Researcher: The target is an unannotated protein from an Actinomycetes bacterium, possibly just one domain of it.

Target sequence: MELGLAKTRLKPMTEANCIFCKIVSGDIAADIIAESPNTLAFKDIAPLSKVHLLVIPRKHYNNVVELSDASPAVLGELMTQATTLAKEHTNGSFKLQFNTGSEAGQTIFHAHAHVLSDNSKDGS

The starting design is a 79-residue minibinder: MEIRYKEKDGFLTVYVLTDDGKVYQAAVSAESDDPDDAYYGSAETEEMRRRFDAASDNPAKLENPEKVRELRDRLIRRI

Predicted starting complex, target first:
Amino acid sequence: MELGLAKTRLKPMTEANCIFCKIVSGDIAADIIAESPNTLAFKDIAPLSKVHLLVIPRKHYNNVVELSDASPAVLGELMTQATTLAKEHTNGSFKLQFNTGSEAGQTIFHAHAHVLSDNSKDGS
Amino acid sequence: MEIRYKEKDGFLTVYVLTDDGKVYQAAVSAESDDPDDAYYGSAETEEMRRRFDAASDNPAKLENPEKVRELRDRLIRRI
């Protein structure tokens, strides 16, 4: 009778429970490296590569599927921000990666793109 | 190494000030049961130091002491 309601853990499905939404609001600090009207970019502390940047929509979408379904325009803006940052921070060789779903390694359920490269712009 | 804590609006934050003057943070929703939901960040800005200075150094006031301890330990291993 009441099994479905009591068993579901609260995921960060709302802006109030999402840590990336708190970064957007400024309640949780991040090393903000770029902004656009609908996106925000910041650095990751535990980098997977020499360059590791995160680019997110300001509005909450649980993953890139929800983002692309709801707002192709914001997805385009996000991709432009990511490629602009890649040009500034890498030698032009980079990966752009979305992890979608926990089995694909998504741990924070706010859509985010990873900009990854082992080749920084200045050779460092 | 100095460690401070913040519990506000359903979020837990741990700050670590290292001997070289950098502040690192780890933050997670208090309702999260998965430690992989945490964000680990660092900035060398006056804002990070201001946030550290405003945070509590008294763990006795924590509502979620075990979760904060886990978050702290994970943050320290990453720096």

Where does it sit?

Modeller: On a surface made mostly of loops, with a short helix and some strand. Structures and changes in binding all come from a model's assessment of predicted interfaces, so nothing here is measured. Each round alters the template, the best design so far.

Researcher: What does Y39D do to the binder?

Modeller: It ranks far lower, with no reliable pose. Y39, on the binder's fourth strand, rests against target I19, I23, A30 and F42 and hydrogen-bonds to the K43 backbone. Aspartate is probably too short and too charged for that oily patch.

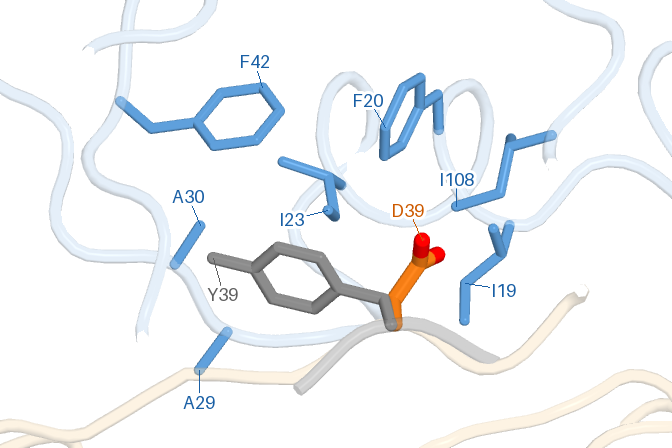
Y39D laid onto the template's pose near target I19, I23 and F42, with the old side chain gray, the new one orange and target residues blue. Each close-up shows one of several predicted models, with close polar atoms joined by dashes; the text goes by what most predictions agree on, which may be fewer bonds.

Researcher: And A38S with R51V?

Modeller: Predicted binding is greatly reduced, and the placement becomes uncertain. Binder loop residue A38 only grazes target I19 and I108, whereas R51, on the first helix, hydrogen-bonds to the backbone of target G26 and D27 and lies against A29. Valine cannot make those bonds, a plausible cause, though the substitutions come together.

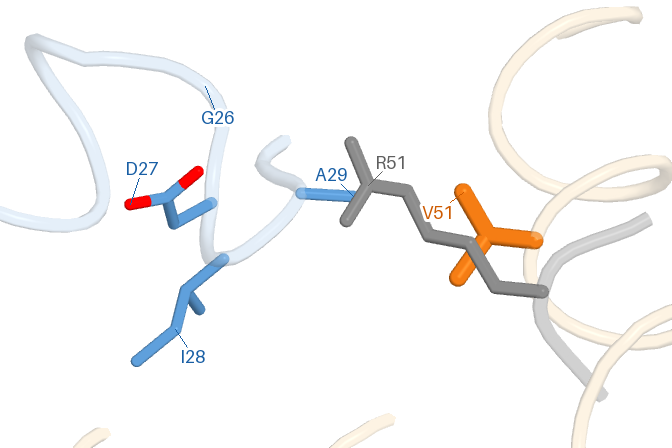
R51V beside target G26, D27, I28 and A29.

Researcher: How about F11E with Y24R?

Modeller: The pair is far less likely to bind, by the model, which finds no dependable pose. On the binder's strands, F11 covers target A16 through I19, K22 and I28, while Y24 leans on target I45. Both rings give way to charges, so either loss of packing could be responsible.

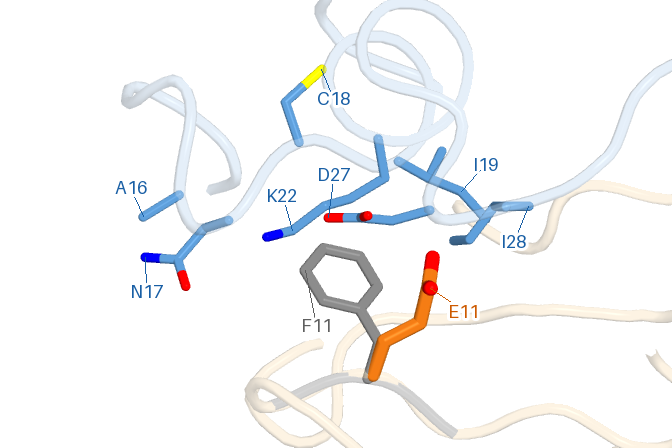
F11E laid onto the template's pose near target I19, K22 and I28.

Researcher: What about F11Y with D37T?

Modeller: This ranks higher and becomes the template. Binder Y11 touches less of the target but keeps K22 and I28, adding a hydrogen bond to the D27 backbone. Loop residue T37 settles against target T107, which D37 only brushed. Binder D9 also no longer sits near the like-charged target D27. Any of these could contribute.

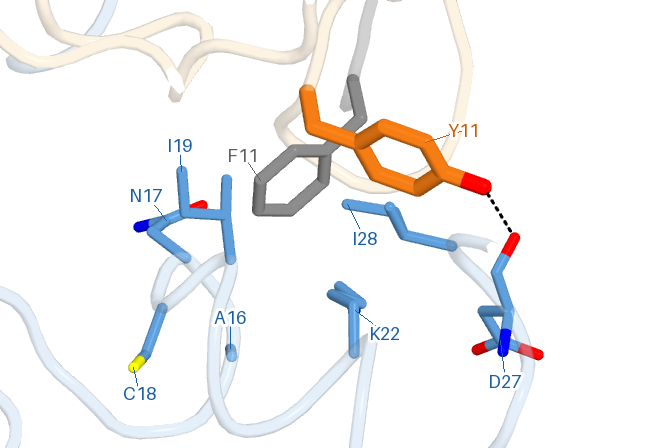
F11Y among target I19, K22, D27 and I28.

Researcher: Then T37Y?

Modeller: It ranks lower. The tyrosine keeps the contact with target T107, reaches F109 and hydrogen-bonds to K11. These added contacts do not explain the drop, and T37 stays.

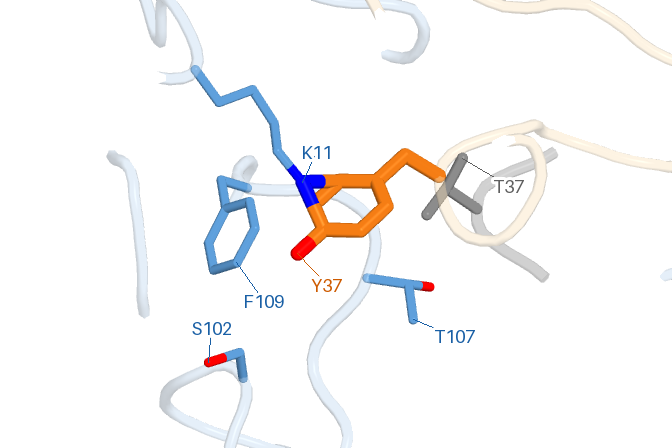
T37Y beside target K11, T107 and F109.

Researcher: What comes of D9M with Y39K?

Modeller: Predicted binding is sharply reduced, without a trustworthy pose. Binder D9, in a loop, hardly meets target A16 and K22. Lysine at 39 removes the ring from target I23, A30 and F42. Alongside Y39D, this suggests that the patch dislikes either charge, although D9M may play a part.

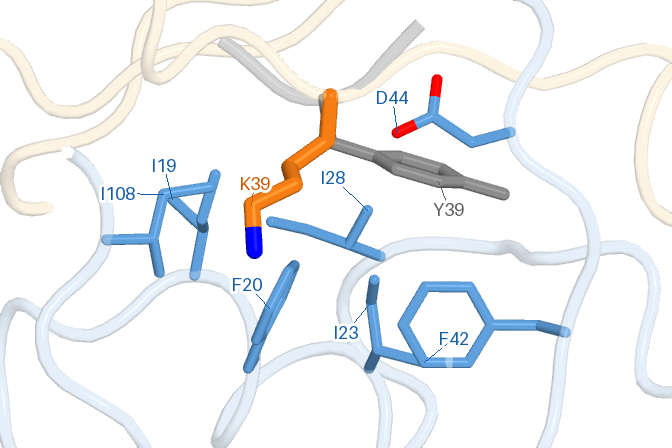
Y39K laid onto the template's pose near target F20, I23 and F42.

Researcher: And Y11Q with A43Y?

Modeller: That ranks much lower, and the model cannot place it reliably. Glutamine removes the ring lying on target K22 and I28. Binder loop residue A43 fits against target A29 and A30, where tyrosine may be too bulky. The two effects cannot be separated.

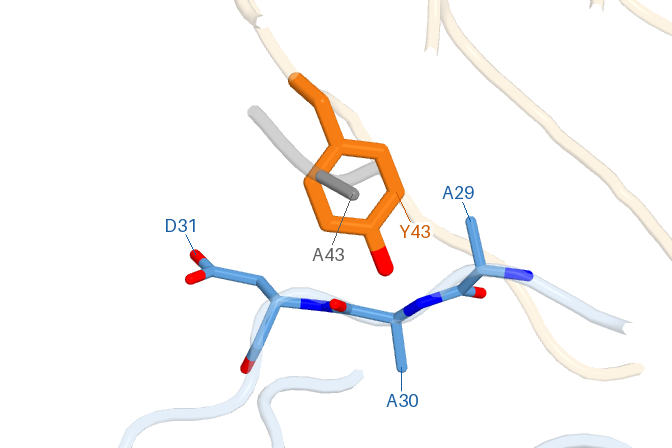
A43Y laid onto the template's pose near target A29, A30 and D31.

Researcher: What does R51E do?

Modeller: The design is much less likely to bind, by the model, and has no settled pose. Glutamate cannot donate arginine's hydrogen bonds to the target G26 and D27 backbone, and it brings negative charge toward D27. With R51V, this points to a need for a long donor.

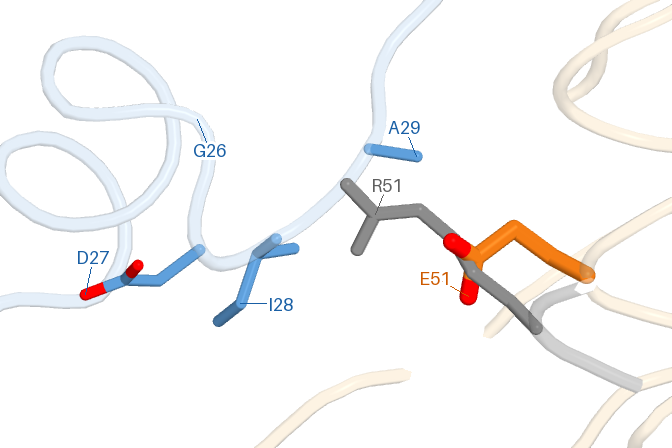
R51E beside target G26, D27 and A29.

Researcher: How does E31D fare?

Modeller: Predicted binding is improved, so D31 joins the template. Both versions of this binder loop residue touch and hydrogen-bond to target N17, and binder S29 now packs there too. The shorter side chain may hold the same bond with less flexibility.

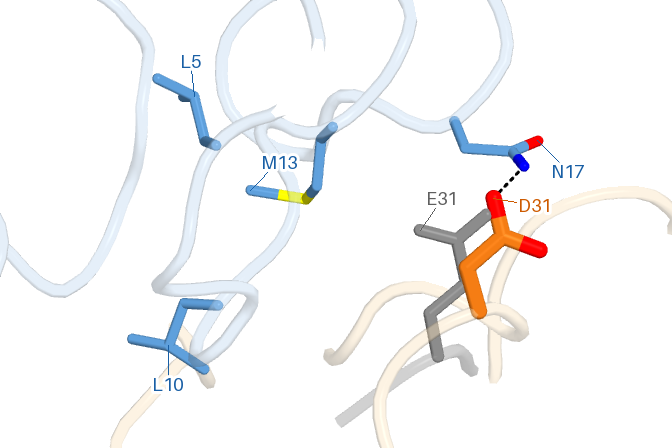
E31D near target M13 and N17.

Researcher: And S29Y, close by?

Modeller: It ranks far lower. Serine, on the binder's third strand, hydrogen-bonds to the target N17 backbone. Tyrosine bonds to the A16 backbone instead and spreads across N17, C18 and I19. Meanwhile binder D31 and Y39 lose their hydrogen bonds, and binder A27 leaves target I28. The ring seems to push its neighbours out of position.

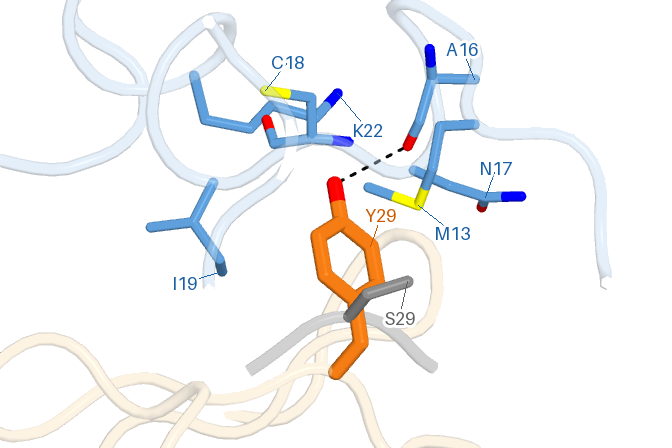
S29Y among target A16, N17, C18 and I19.

Researcher: What about V28I?

Modeller: It is more likely to bind, by the model, and is carried forward. Either residue on this binder strand only skims target I19. Binder Q25 gains packing against target A29, while S29 loses its packing against N17. The contacts offer no clear reason for the gain.

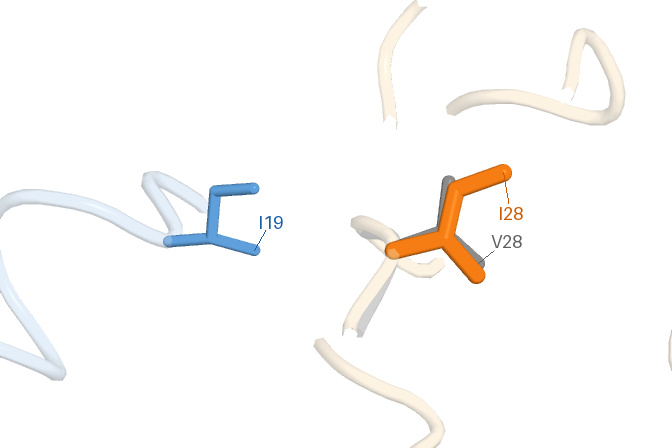
V28I beside target I19.

Researcher: What happens with Y11F and I79L?

Modeller: Predicted binding is heavily reduced. Phenylalanine lacks the hydroxyl for the target D27 backbone and shifts toward N17, C18 and I19. Binder S29 and D31 lose their hydrogen bonds to target N17, and binder D9 again approaches target D27. At the binder's end, L79 gives up a faint touch on target I45. The hydroxyl may help position the binder, but Y11F is not tested alone.

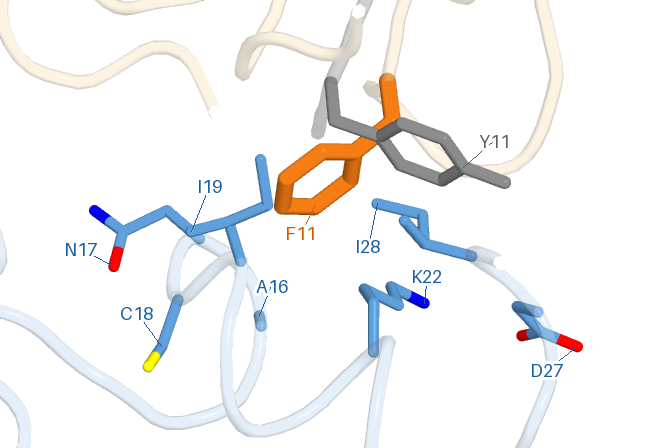
Y11F among target N17, I19, K22, D27 and I28.

Researcher: And Q25E?

Modeller: It ranks much lower, with no credible pose. Q25, on the binder's third strand, touches target A29 and hydrogen-bonds to its backbone. Glutamate is similar in shape but lacks the amide's donor, so it probably leaves a charge facing a carbonyl oxygen.

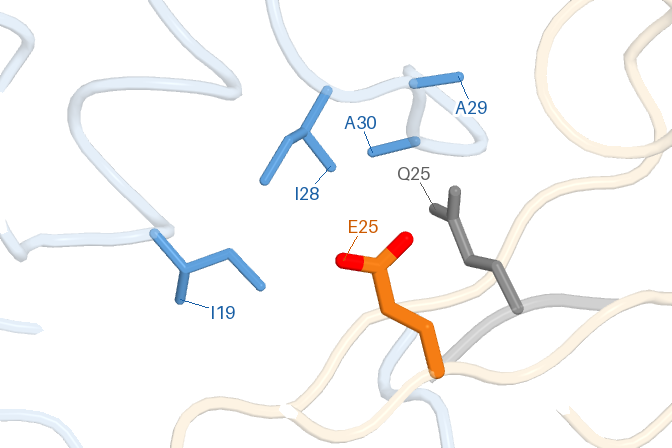
Q25E near target I28, A29 and A30.

Researcher: How does G41Y do?

Modeller: It is far less likely to bind, by the model. Glycine, on the binder's fourth strand, just brushes target I45, whereas tyrosine presses against target A29, A30 and D31. Binder D36 loses its backbone bond to target T107, Y24 leaves target I45, and Y39 trades target F20 for I19 and A30. The bulk appears to shift the whole fit.

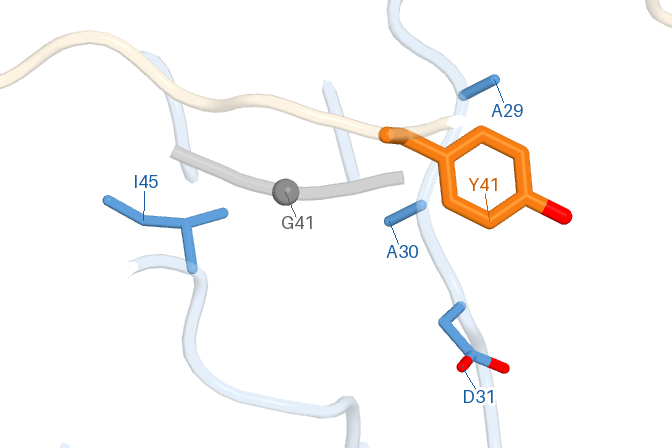
G41Y among target A29, A30, D31 and I45.

Researcher: What about R78Y?

Modeller: Predicted binding is improved, making this the template. On the binder's second helix, arginine touches target A46, and tyrosine extends to P47, plausibly because flat rings pack well against proline. Binder Y39 also gains target D44 and L54, though Y24 and Q25 lose their packing against target I45 and A29, respectively.

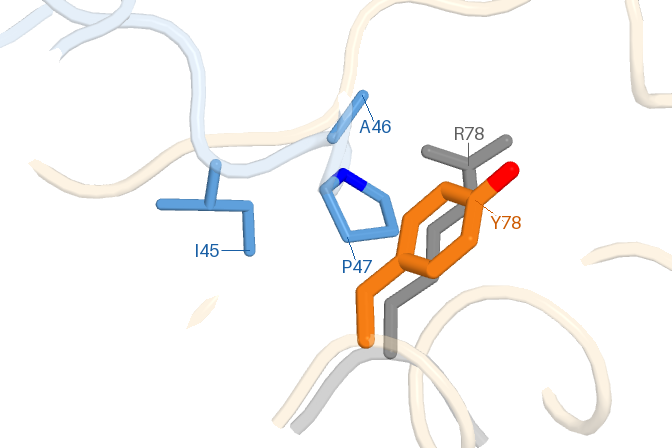
R78Y beside target I45, A46 and P47.

Researcher: And D33N?

Modeller: Predicted binding is essentially unchanged, so D33 stays. This binder loop residue only grazes target K11, and asparagine makes no lasting contact, while binder Y39 picks up target A30. The charge here seems to matter little.

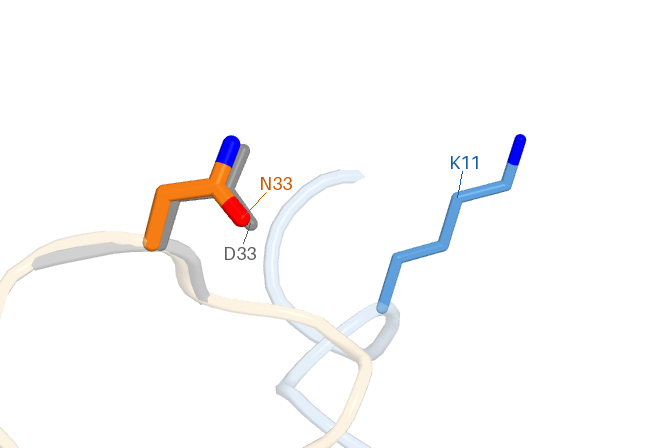
D33N near target K11.

Researcher: Which design comes out best overall?

Modeller: The one carrying F11Y, V28I, E31D, D37T and R78Y. It ranks far higher than the start, with a confidently predicted interface.

Final sequence: MEIRYKEKDGYLTVYVLTDDGKVYQAAISADSDDPDTAYYGSAETEEMRRRFDAASDNPAKLENPEKVRELRDRLIRYI

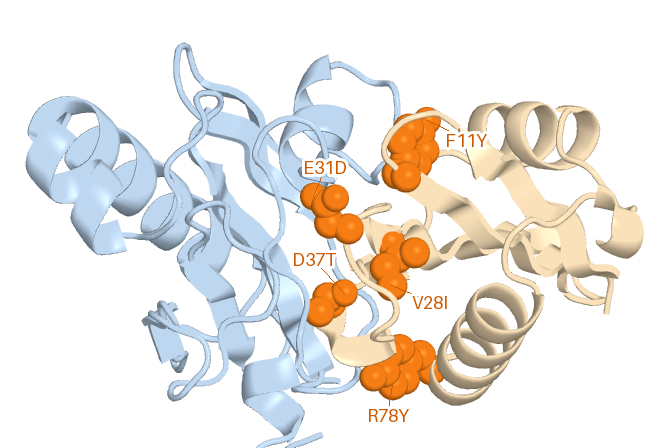
The final complex, with the target pale blue, the binder pale orange and side chains that differ from the start as orange spheres.

Researcher: So what does this target want from a binder?

Modeller: The predictions favor aromatic rings on its nonpolar patches: binder Y39 against target F20, I23, F42 and L54, Y11 against K22 and I28, and Y78 against A46 and P47.

They also favor hydrogen bonds to exposed target backbone, from binder R51 to G26 and D27, Y11 to D27, Q25 to A29, S29 to N17 and Y39 to K43. A short aspartate at binder 31 suits target N17 and T14. Backbone-to-backbone bonds join binder D36, Y40 and S42 to target T107, I45 and D31, respectively.

They disfavor charge at binder 39, glutamate at 25 or 51, and bulky rings at 29, 37, 41 and possibly 43. Added contacts can come with a lower rank, especially when existing hydrogen bonds are lost.